Side-chain substitutions in a minibinder against a cupin domain

The surface that this binder covers is made mostly of loops, with a few residues contributed by strands, and it mixes hydrophobic side chains with charges of both signs. It belongs to a cupin type-2 domain-containing protein from Negativicutes.

Target sequence: MIRKFDSENFKWDGVDTLVYKQDGSPFKDVTRQVLYDGAYDIPCQFRYFECLPGGYSTLEYHEHTHMVMIGRGKGQLLLGDEIYDVAQGDFIEIPGNTIHQFRANKGDYIGFFCLVNKDRDKVKLLTDEQMETLRQKPKIKEFLEGL

The binder has 82 residues and meets the target mainly through its first helix, its first strand and an acidic loop.

Starting binder sequence: GLSPAERRRRYLEWLERTHARQLLLLARAGAGPDREVVINFPTEDEDPDEEESIDDDDGGEDVRITVAELAAAMQALRAKLQ

The two are predicted to dock like this:
């Protein structure tokens, strides 16, 4: 199977682009393309997410692991209790039970491939107490505010 | 409680906040009016829990629509609510 890539629209032939709702959602301005959904004997999902300018993924943690490669653009990643600048070509391992969120800088976008087990736990959002603990670090507070 | 007209107005506002803005951003990022997208609609009964993640699979209904078709549908909805 070959899915031709359309670089103008950054999409793969035969793959739907899902536009996530954002009303009341803990994410913003995100799309998804599922490139592989375990059709063969590899029990994983391989997906491409994109945060549009100023968008962000869910602030979450869970037992399952993400393997991530930045496919285009740039932004920031909260990983555990540290902020990293990330850009095209970077490869990122997000271990189990590690708090994470991707965020596109204003004026930029960030797109990333993500490999996960198909059978996986549901994510957990942070409690108010966890959020308050994170916000005590000035760089994290700035990141969560989108500065 | 709400009249049918009031419900339609709130639905249009919800749609504009959650999907039309994204389609406009996609168009500015180079997506043409013929770009197809999928919108996952909540069921009509109740608003789903907003604690959802982009990583989880969700229920609801998938609607396949182009950027142009969504713009036309939203324009038609606004006209009906006037």
């Amino acid at each position: 199977m070959i899915r031709k890539f359309d670089s103008e629209n950054f999409k793969w032939d035969g793959v739907d682009t899902l536009v996530y709702k954002q009303d009341g959602s803990p994410f913003k301005d995100v799309t998804r393309q599922v490139l592989y959904d375990g059709a063969y004997d590899i029990p994983c999902q391989f997906r491409y997410f994109e945060c549009l300018p100023g968008g962000y993924s869910t602030l979450e943690y869970h037992e399952h692991t993400h393997m991530v490669m930045i496919g285009r653009g740039k932004g920031q990643l909260l990983l555990g209790d540290e902020i990293y600048d990330v850009a095209q070509g970077d490869f990122i391992e997000i271990p189990g039970n590690t708090i994470h969120q991707f965020r596109a800088n204003k004026g930029d976008y960030i797109g990333f491939f993500c490999l996960v087990n198909k059978d996986r736990d549901k994510v957990k959002l942070l409690t108010d107490e966890q959020m308050e603990t994170l916000r005590q670090k000035p760089k994290i507070k700035e990141f969560l505010e989108g500065l | 409680g709400l009249s049918p007209a009031e419900r339609r107005r709130r639905y249009l506002e919800w749609l504009e906040r959650t999907h039309a803005r994204q389609l406009l951003l996609l168009a500015r990022a180079g997506a043409g009016p013929d770009r197809e997208v999928v919108i996952n609609f909540p069921t009509e009964d109740e608003d789903p829990d907003e604690e959802e993640s982009i990583d989880d699979d969700d229920g609801g209904e998938d609607v396949r629509i182009t950027v142009a078709e969504l713009a036309a549908a939203m324009q038609a909805l606004r006209a009906k609510l006037q």

All the structures and binding effects described here, however reasonable they look, come from computation and have not been measured. Each variant carries one substitution and is ranked against the parent sequence, meaning the best design up to that point.

1. Asp55Gln removes a charge from the acidic loop, where the aspartate forms salt bridges with target Arg47 and Arg120 and a hydrogen bond with His64, but also lies near the like-charged Glu60. Introduce Asp55Gln and what you get is a decline in predicted binding. The variant cannot be placed reliably on the target. Pairing with the arginines probably outweighs any repulsion from Glu60, and the aspartate stays.

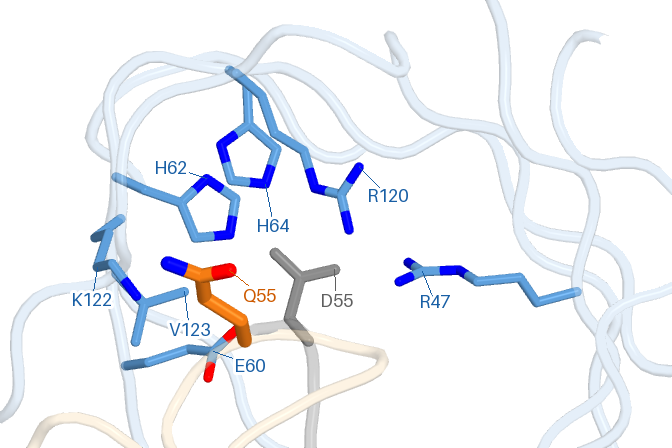
Asp55Gln is laid onto the parent pose, with the old side chain gray, the new one orange and target residues, including Arg47, Glu60, His64 and Arg120, blue. Only one of the repeated predictions is pictured each time, with dashes for its possible hydrogen bonds; the text goes by what most predictions agree on, which may be fewer bonds.

2. Arg35Ser shortens a binder loop residue that hydrogen-bonds to target Thr17. Think of it as a downgrade to modelled binding. No dependable pose emerges, so the cause is uncertain, but serine may be too short to reach the threonine.

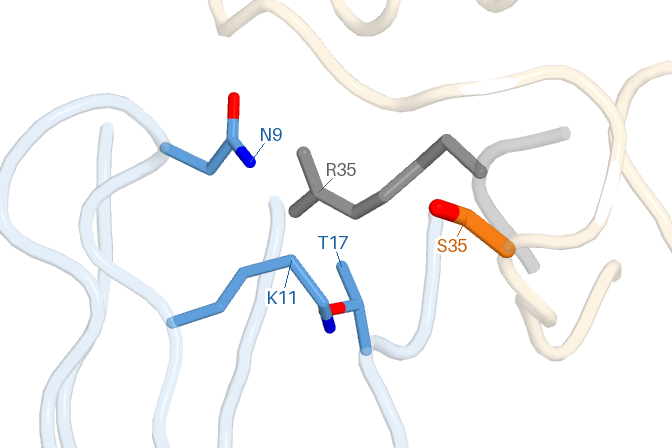
Arg35Ser is shown with target Asn9, Lys11 and Thr17.

3. Glu52Tyr puts an aromatic ring in the acidic loop, replacing a glutamate that only grazes target Lys21, Pro26, Phe27 and Thr58. Computationally, this binder binds far more favorably than the parent sequence. The tyrosine rests against Lys21 and Phe27 and hydrogen-bonds to the Lys21 backbone. Elsewhere, binder Asn40 gains a backbone hydrogen bond with target Val19, and binder Pro42 and Glu46 engage Lys21, although binder Asp55 loses its backbone bond to target Arg120. The ring seems to fill underused space and help the binder close around Lys21. The substitution is carried forward.

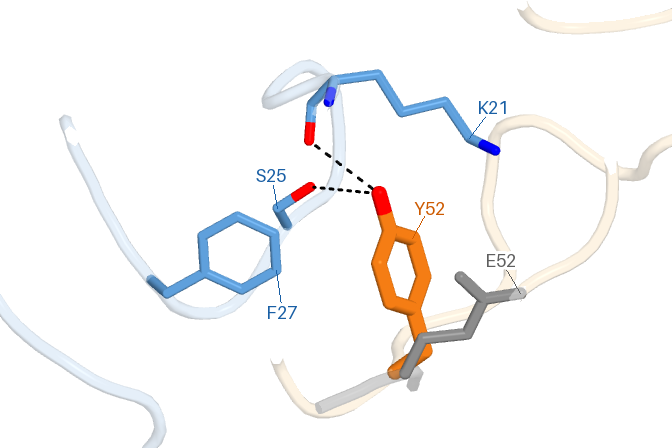
Glu52Tyr appears beside target Lys21, Ser25 and Phe27.

4. Glu51Gln neutralizes the adjacent binder glutamate, which now lies against target Pro26. Make this change and the result is a large improvement in predicted binding. Glutamine keeps that contact and adds a hydrogen bond to the backbone of target Gly24, plausibly because an amide can donate where a carboxylate cannot. Binder Arg17, Leu25 and Arg28 also gain packing against target Asp23, Thr31 and Leu52, respectively. Gln51 joins Tyr52 in the parent sequence.

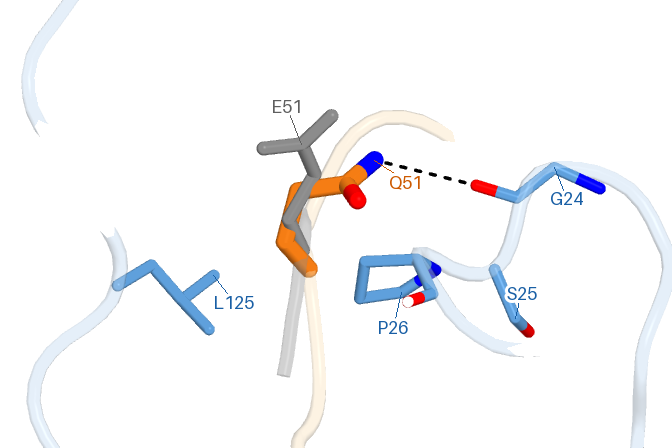
Glu51Gln is drawn with target Gly24, Ser25, Pro26 and Leu125.

5. Ile39Val trims a residue of the binder's first strand that has only marginal contact with target Leu18 and Val19. Regard it as neutral for computed binding. Valine still brushes Val19, while binder Arg17 loses its packing with target Asp23 and binder Asn40 its backbone bond with target Lys21. The missing methyl group apparently contributes little, and the parent sequence keeps isoleucine.

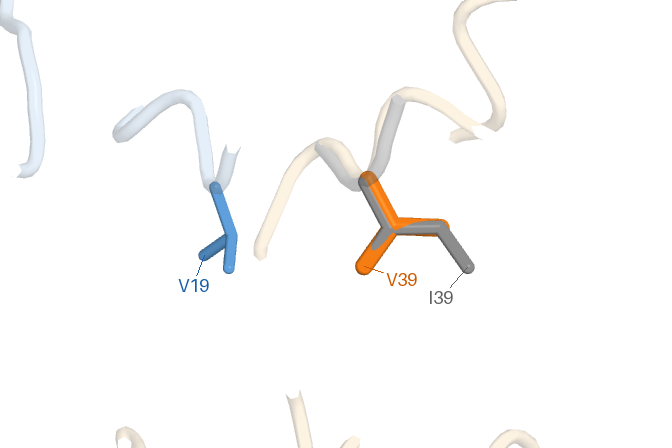
Ile39Val is shown next to target Val19.

6. Val38Asn makes a binder strand position polar. The valine lies against target Asp16 and Leu18, and its backbone pairs with those of Thr17 and Val19. In the calculation, this variant binds less favorably than the parent sequence. All those contacts survive, and only the packing of binder Leu25 against target Thr31 is lost. The contacts explain little, though asparagine is generally less suited to strands and costlier to bury.

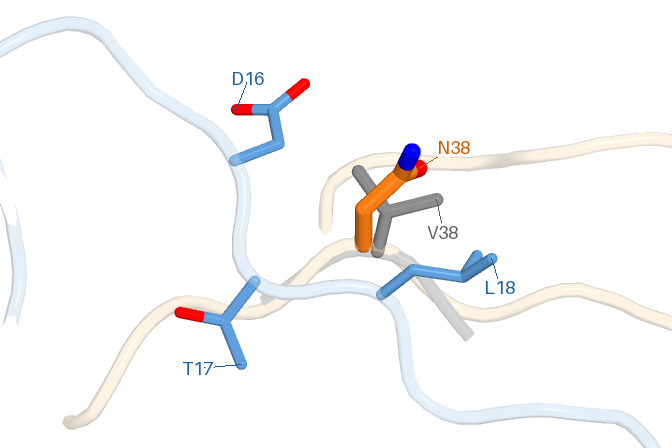
Val38Asn appears with target Asp16, Thr17 and Leu18.

7. Val37Ile enlarges the preceding strand residue, which sits against target Val19. Introduce the extra methyl group and predicted binding declines. Despite its size, isoleucine only skims target Thr17 and Val19, which suggests that it cannot settle into the space that valine occupies.

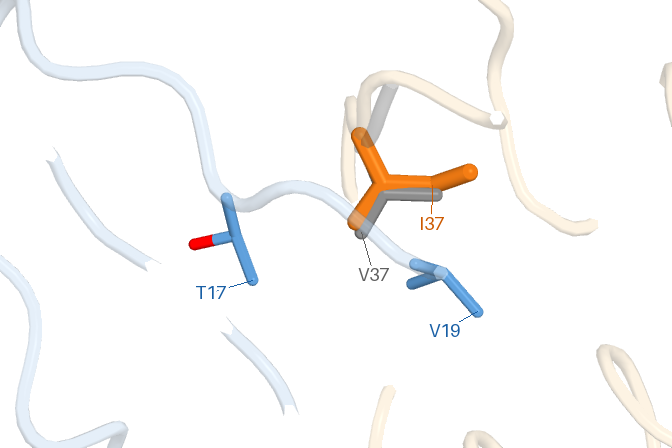
Val37Ile is drawn beside target Thr17 and Val19.

8. Gln22Trp places a bulky ring on the binder helix, where glutamine touches target Val19 and hydrogen-bonds to the backbone of Val19 and Tyr20. Think of it as a major downgrade to expected binding. Tryptophan contacts Val19 and the target's own Gln22 and keeps the bond to Tyr20, but not that to Val19. Binder Arg17, Thr18 and Leu25 each lose a packing contact, so the ring may disturb the seating of the helix as well.

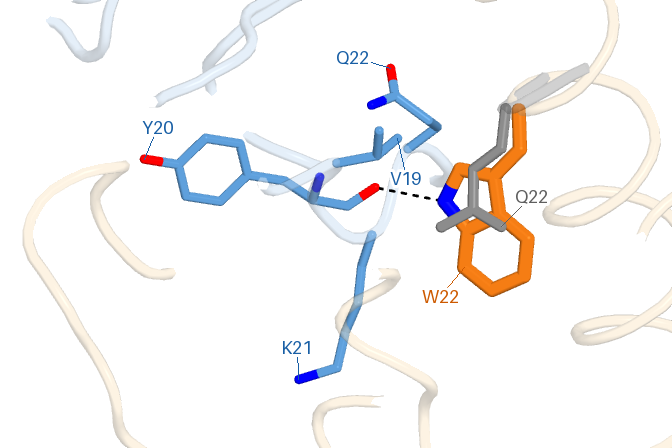
Binder Gln22Trp is shown with target Val19, Tyr20, Lys21 and Gln22.

9. Arg28Met replaces a helix arginine that forms a salt bridge with target Asp29, leans on Leu52 and hydrogen-bonds to the Pro53 backbone. Computationally, the methionine variant binds far less favorably than the parent sequence. Methionine finds no lasting contact, binder Gln22 loses its bond to target Val19, and binder Arg21 approaches the like-charged target Lys28. The guanidinium group probably anchors this end of the helix.

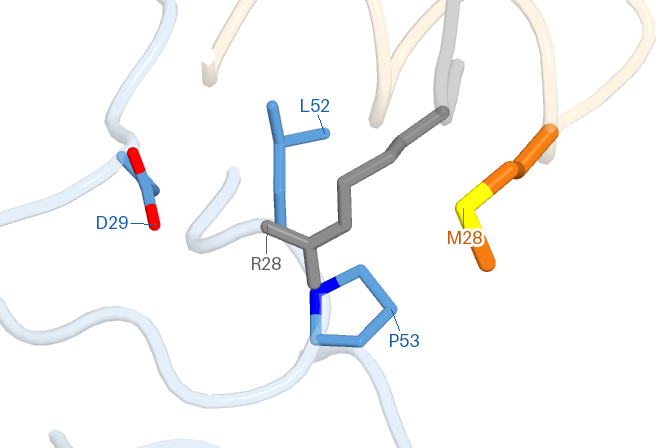
Arg28Met appears alongside target Asp29, Leu52 and Pro53.

10. Gly59Gln adds a side chain at a binder loop position that scarcely reaches target Lys21. Introduce it and you get essentially no shift in predicted binding. Glutamine merely grazes target Tyr20 and Lys21. The helix gains some packing against target Val19 and Tyr20, while binder Asn40 loses its backbone bond to Lys21. The position appears peripheral, and glycine is retained.

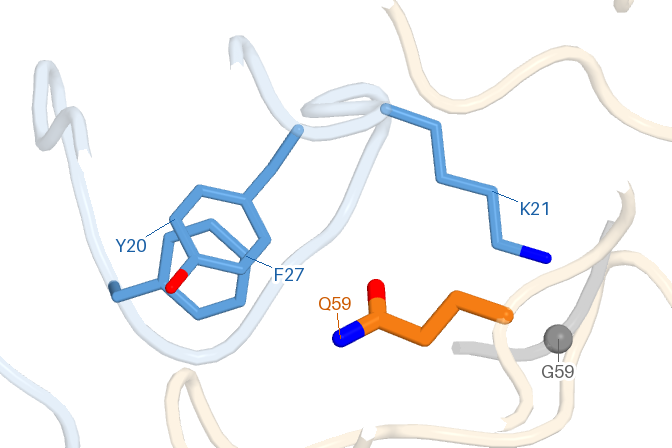
Gly59Gln is drawn with target Tyr20, Lys21 and Phe27.

11. Arg35Met exchanges the arginine that hydrogen-bonds to target Thr17 for a long, nonpolar residue. Count it as a large downgrade to modelled binding. Methionine lies against target Asn9, Lys11 and Thr17 without making the hydrogen bond, and contacts shift in both the helix and the acidic loop. Taken with the serine variant, this suggests that the position needs both reach and a polar tip.

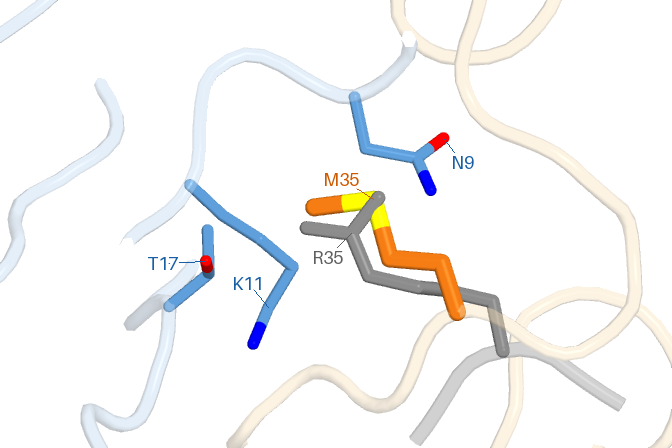
Arg35Met is shown among target Asn9, Lys11 and Thr17.

12. Ile54Met alters a binder loop residue that nestles among target Tyr20, Phe27, Val30, Phe49 and Ser57, with its backbone hydrogen-bonded to Tyr20, Arg32 and Thr58. As modelled, this binder binds much less favorably than the parent sequence. Methionine has the same packing partners, but the bond to Arg32 disappears, as does that between binder Ser53 and target Glu60. A branched, less flexible side chain may fit the pocket better and steady the loop.

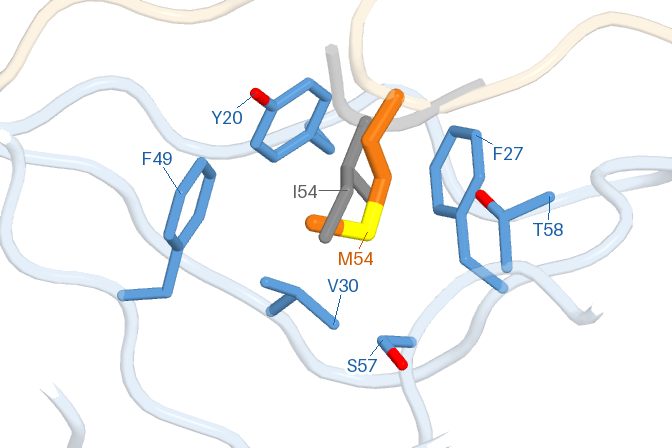
Ile54Met appears with target Tyr20, Phe27, Val30, Phe49, Ser57 and Thr58.

13. Asp57Gly strips the side chain from a loop residue in only slight contact with target Arg32. Make this substitution and what follows is a steep decline in predicted binding. The variant has no trustworthy pose, and so faint a contact does not explain the loss. Glycine may loosen the loop that presents binder Ile54 and Asp55.

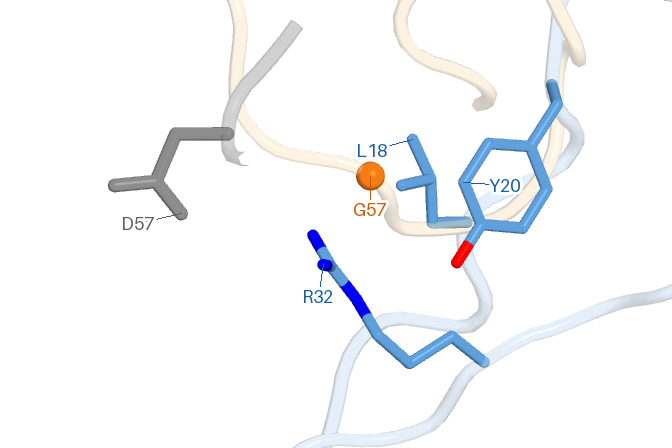
Asp57Gly is laid onto the parent pose near target Leu18, Tyr20 and Arg32.

14. Arg21Leu puts a hydrophobic residue on the binder helix, where arginine lightly brushes target Gln22 and Asp23. Think of it as a severe downgrade to computed binding. The position of the binder on the target becomes uncertain, and the arginine's sparse contacts offer no explanation. It may have a role within the binder itself.

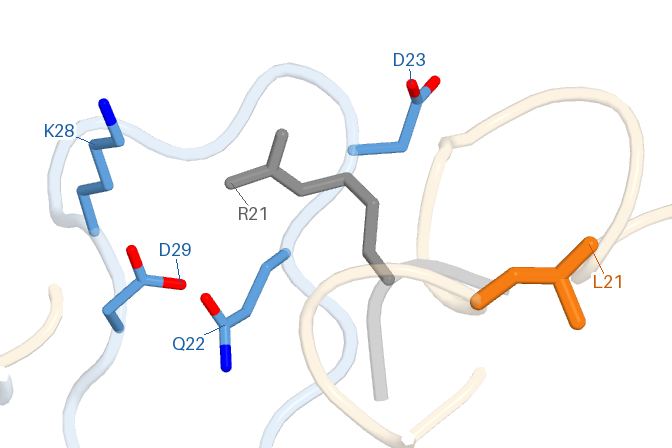
Arg21Leu is laid onto the parent pose beside target Gln22, Asp23, Lys28 and Asp29.

15. Ile39Trp greatly enlarges the strand residue that just reaches target Leu18 and Val19. Computationally, the binder carrying it binds far less favorably than the parent sequence. Tryptophan presses against target Val19 and Tyr20, but binder Gln22 loses its hydrogen bond to Val19, and target Lys21 loses its packing with binder Thr18 and its backbone bond with binder Asn40. Since valine is tolerated here, excess bulk is the likely cause.

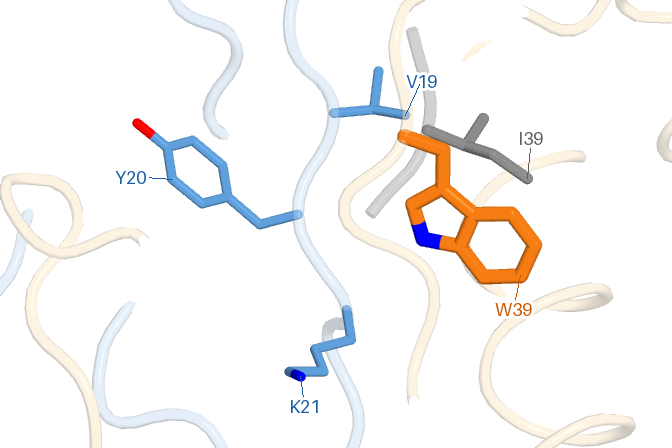
Ile39Trp is drawn beside target Val19, Tyr20 and Lys21.

16. Tyr52Pro replaces the loop tyrosine, which in the current parent sequence rests against target Lys21. Introduce proline and predicted binding falls. The new residue contacts target Pro26 and Phe27 instead. Binder Asp55 and Asp56 gain hydrogen bonds, but Asp55 nears target Glu60 and binder Ile54 loses its bond to target Arg32. Proline probably reshapes the loop while giving up useful packing against Lys21.

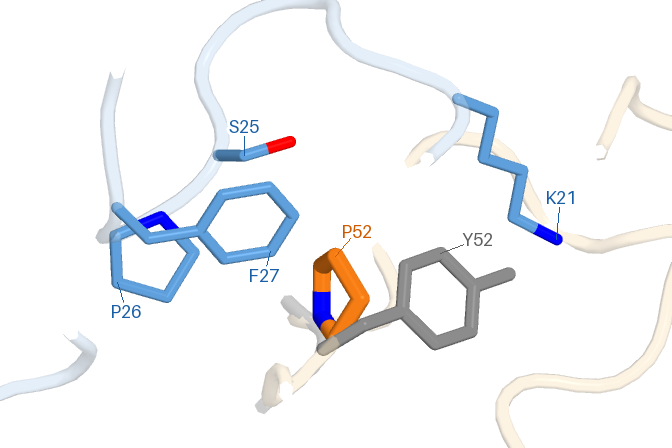
Tyr52Pro is shown with target Lys21, Ser25, Pro26 and Phe27.

17. Gln22Asp puts a short acid in place of the helix amide that hydrogen-bonds to the backbone of target Val19 and Tyr20. Consider it a large downgrade to expected binding. Aspartate still touches Val19 but makes neither bond, and binder Leu25 and Asn40 lose contacts with target Thr31 and Lys21, respectively. Together with the tryptophan variant, this implies that the site suits an amide of glutamine's length, able both to donate and to accept.

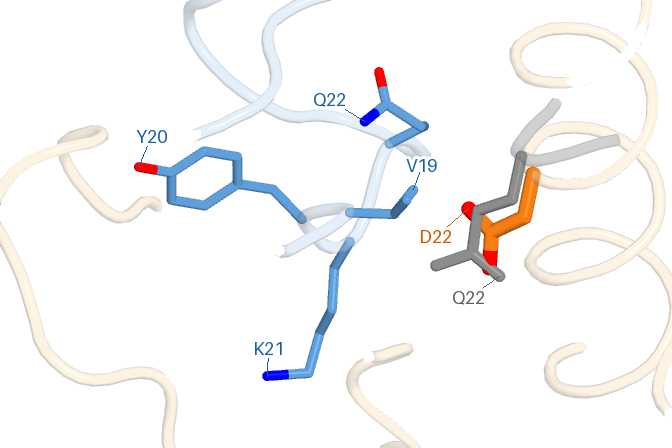
Binder Gln22Asp appears with target Val19, Tyr20, Lys21 and Gln22.

The best design in the series is variant 4, which carries Glu52Tyr and Glu51Gln. Its predicted binding is far better than that of the starting design, and its interface is modelled with confidence.

Final binder sequence: GLSPAERRRRYLEWLERTHARQLLLLARAGAGPDREVVINFPTEDEDPDEQYSIDDDDGGEDVRITVAELAAAMQALRAKLQ

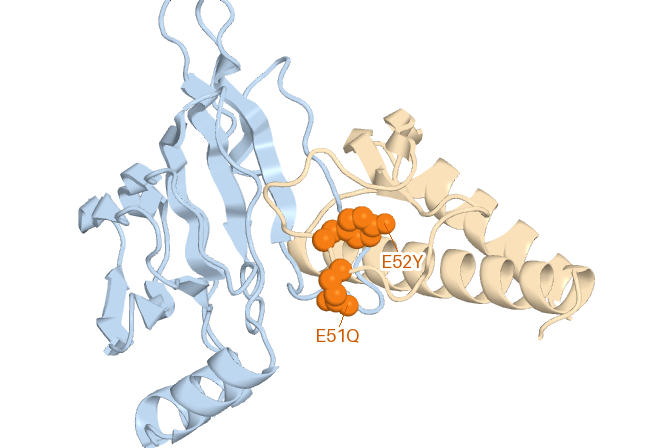
The whole final complex shows the target in pale blue and the binder in pale orange, with the side chains that differ from the start as orange spheres.

The predictions favor a binder that satisfies the target's backbone from Thr17 to Gly24. Binder Val38 and Asn40 pair with it through their own backbones, while glutamines at positions 22 and 51 reach it with their side chains. Valine is preferred at binder positions 37 and 38, a modest aliphatic residue at 39, and tyrosine at 52, against target Lys21. The pocket lined by target Tyr20, Phe27, Val30 and Phe49 favors the branched isoleucine at binder position 54.

Around this center, the predictions favor polar partners: binder Asp55 for target Arg47 and Arg120, binder Arg28 for target Asp29, and binder Arg35 for target Thr17. They also favor keeping binder Arg21 and Asp57, despite their slight contacts. They weigh against tryptophan at binder positions 22 and 39, aspartate at 22, proline at 52, and methionine in place of a hydrogen-bonding arginine. On this surface, extra packing that costs established hydrogen bonds tends to weaken predicted binding.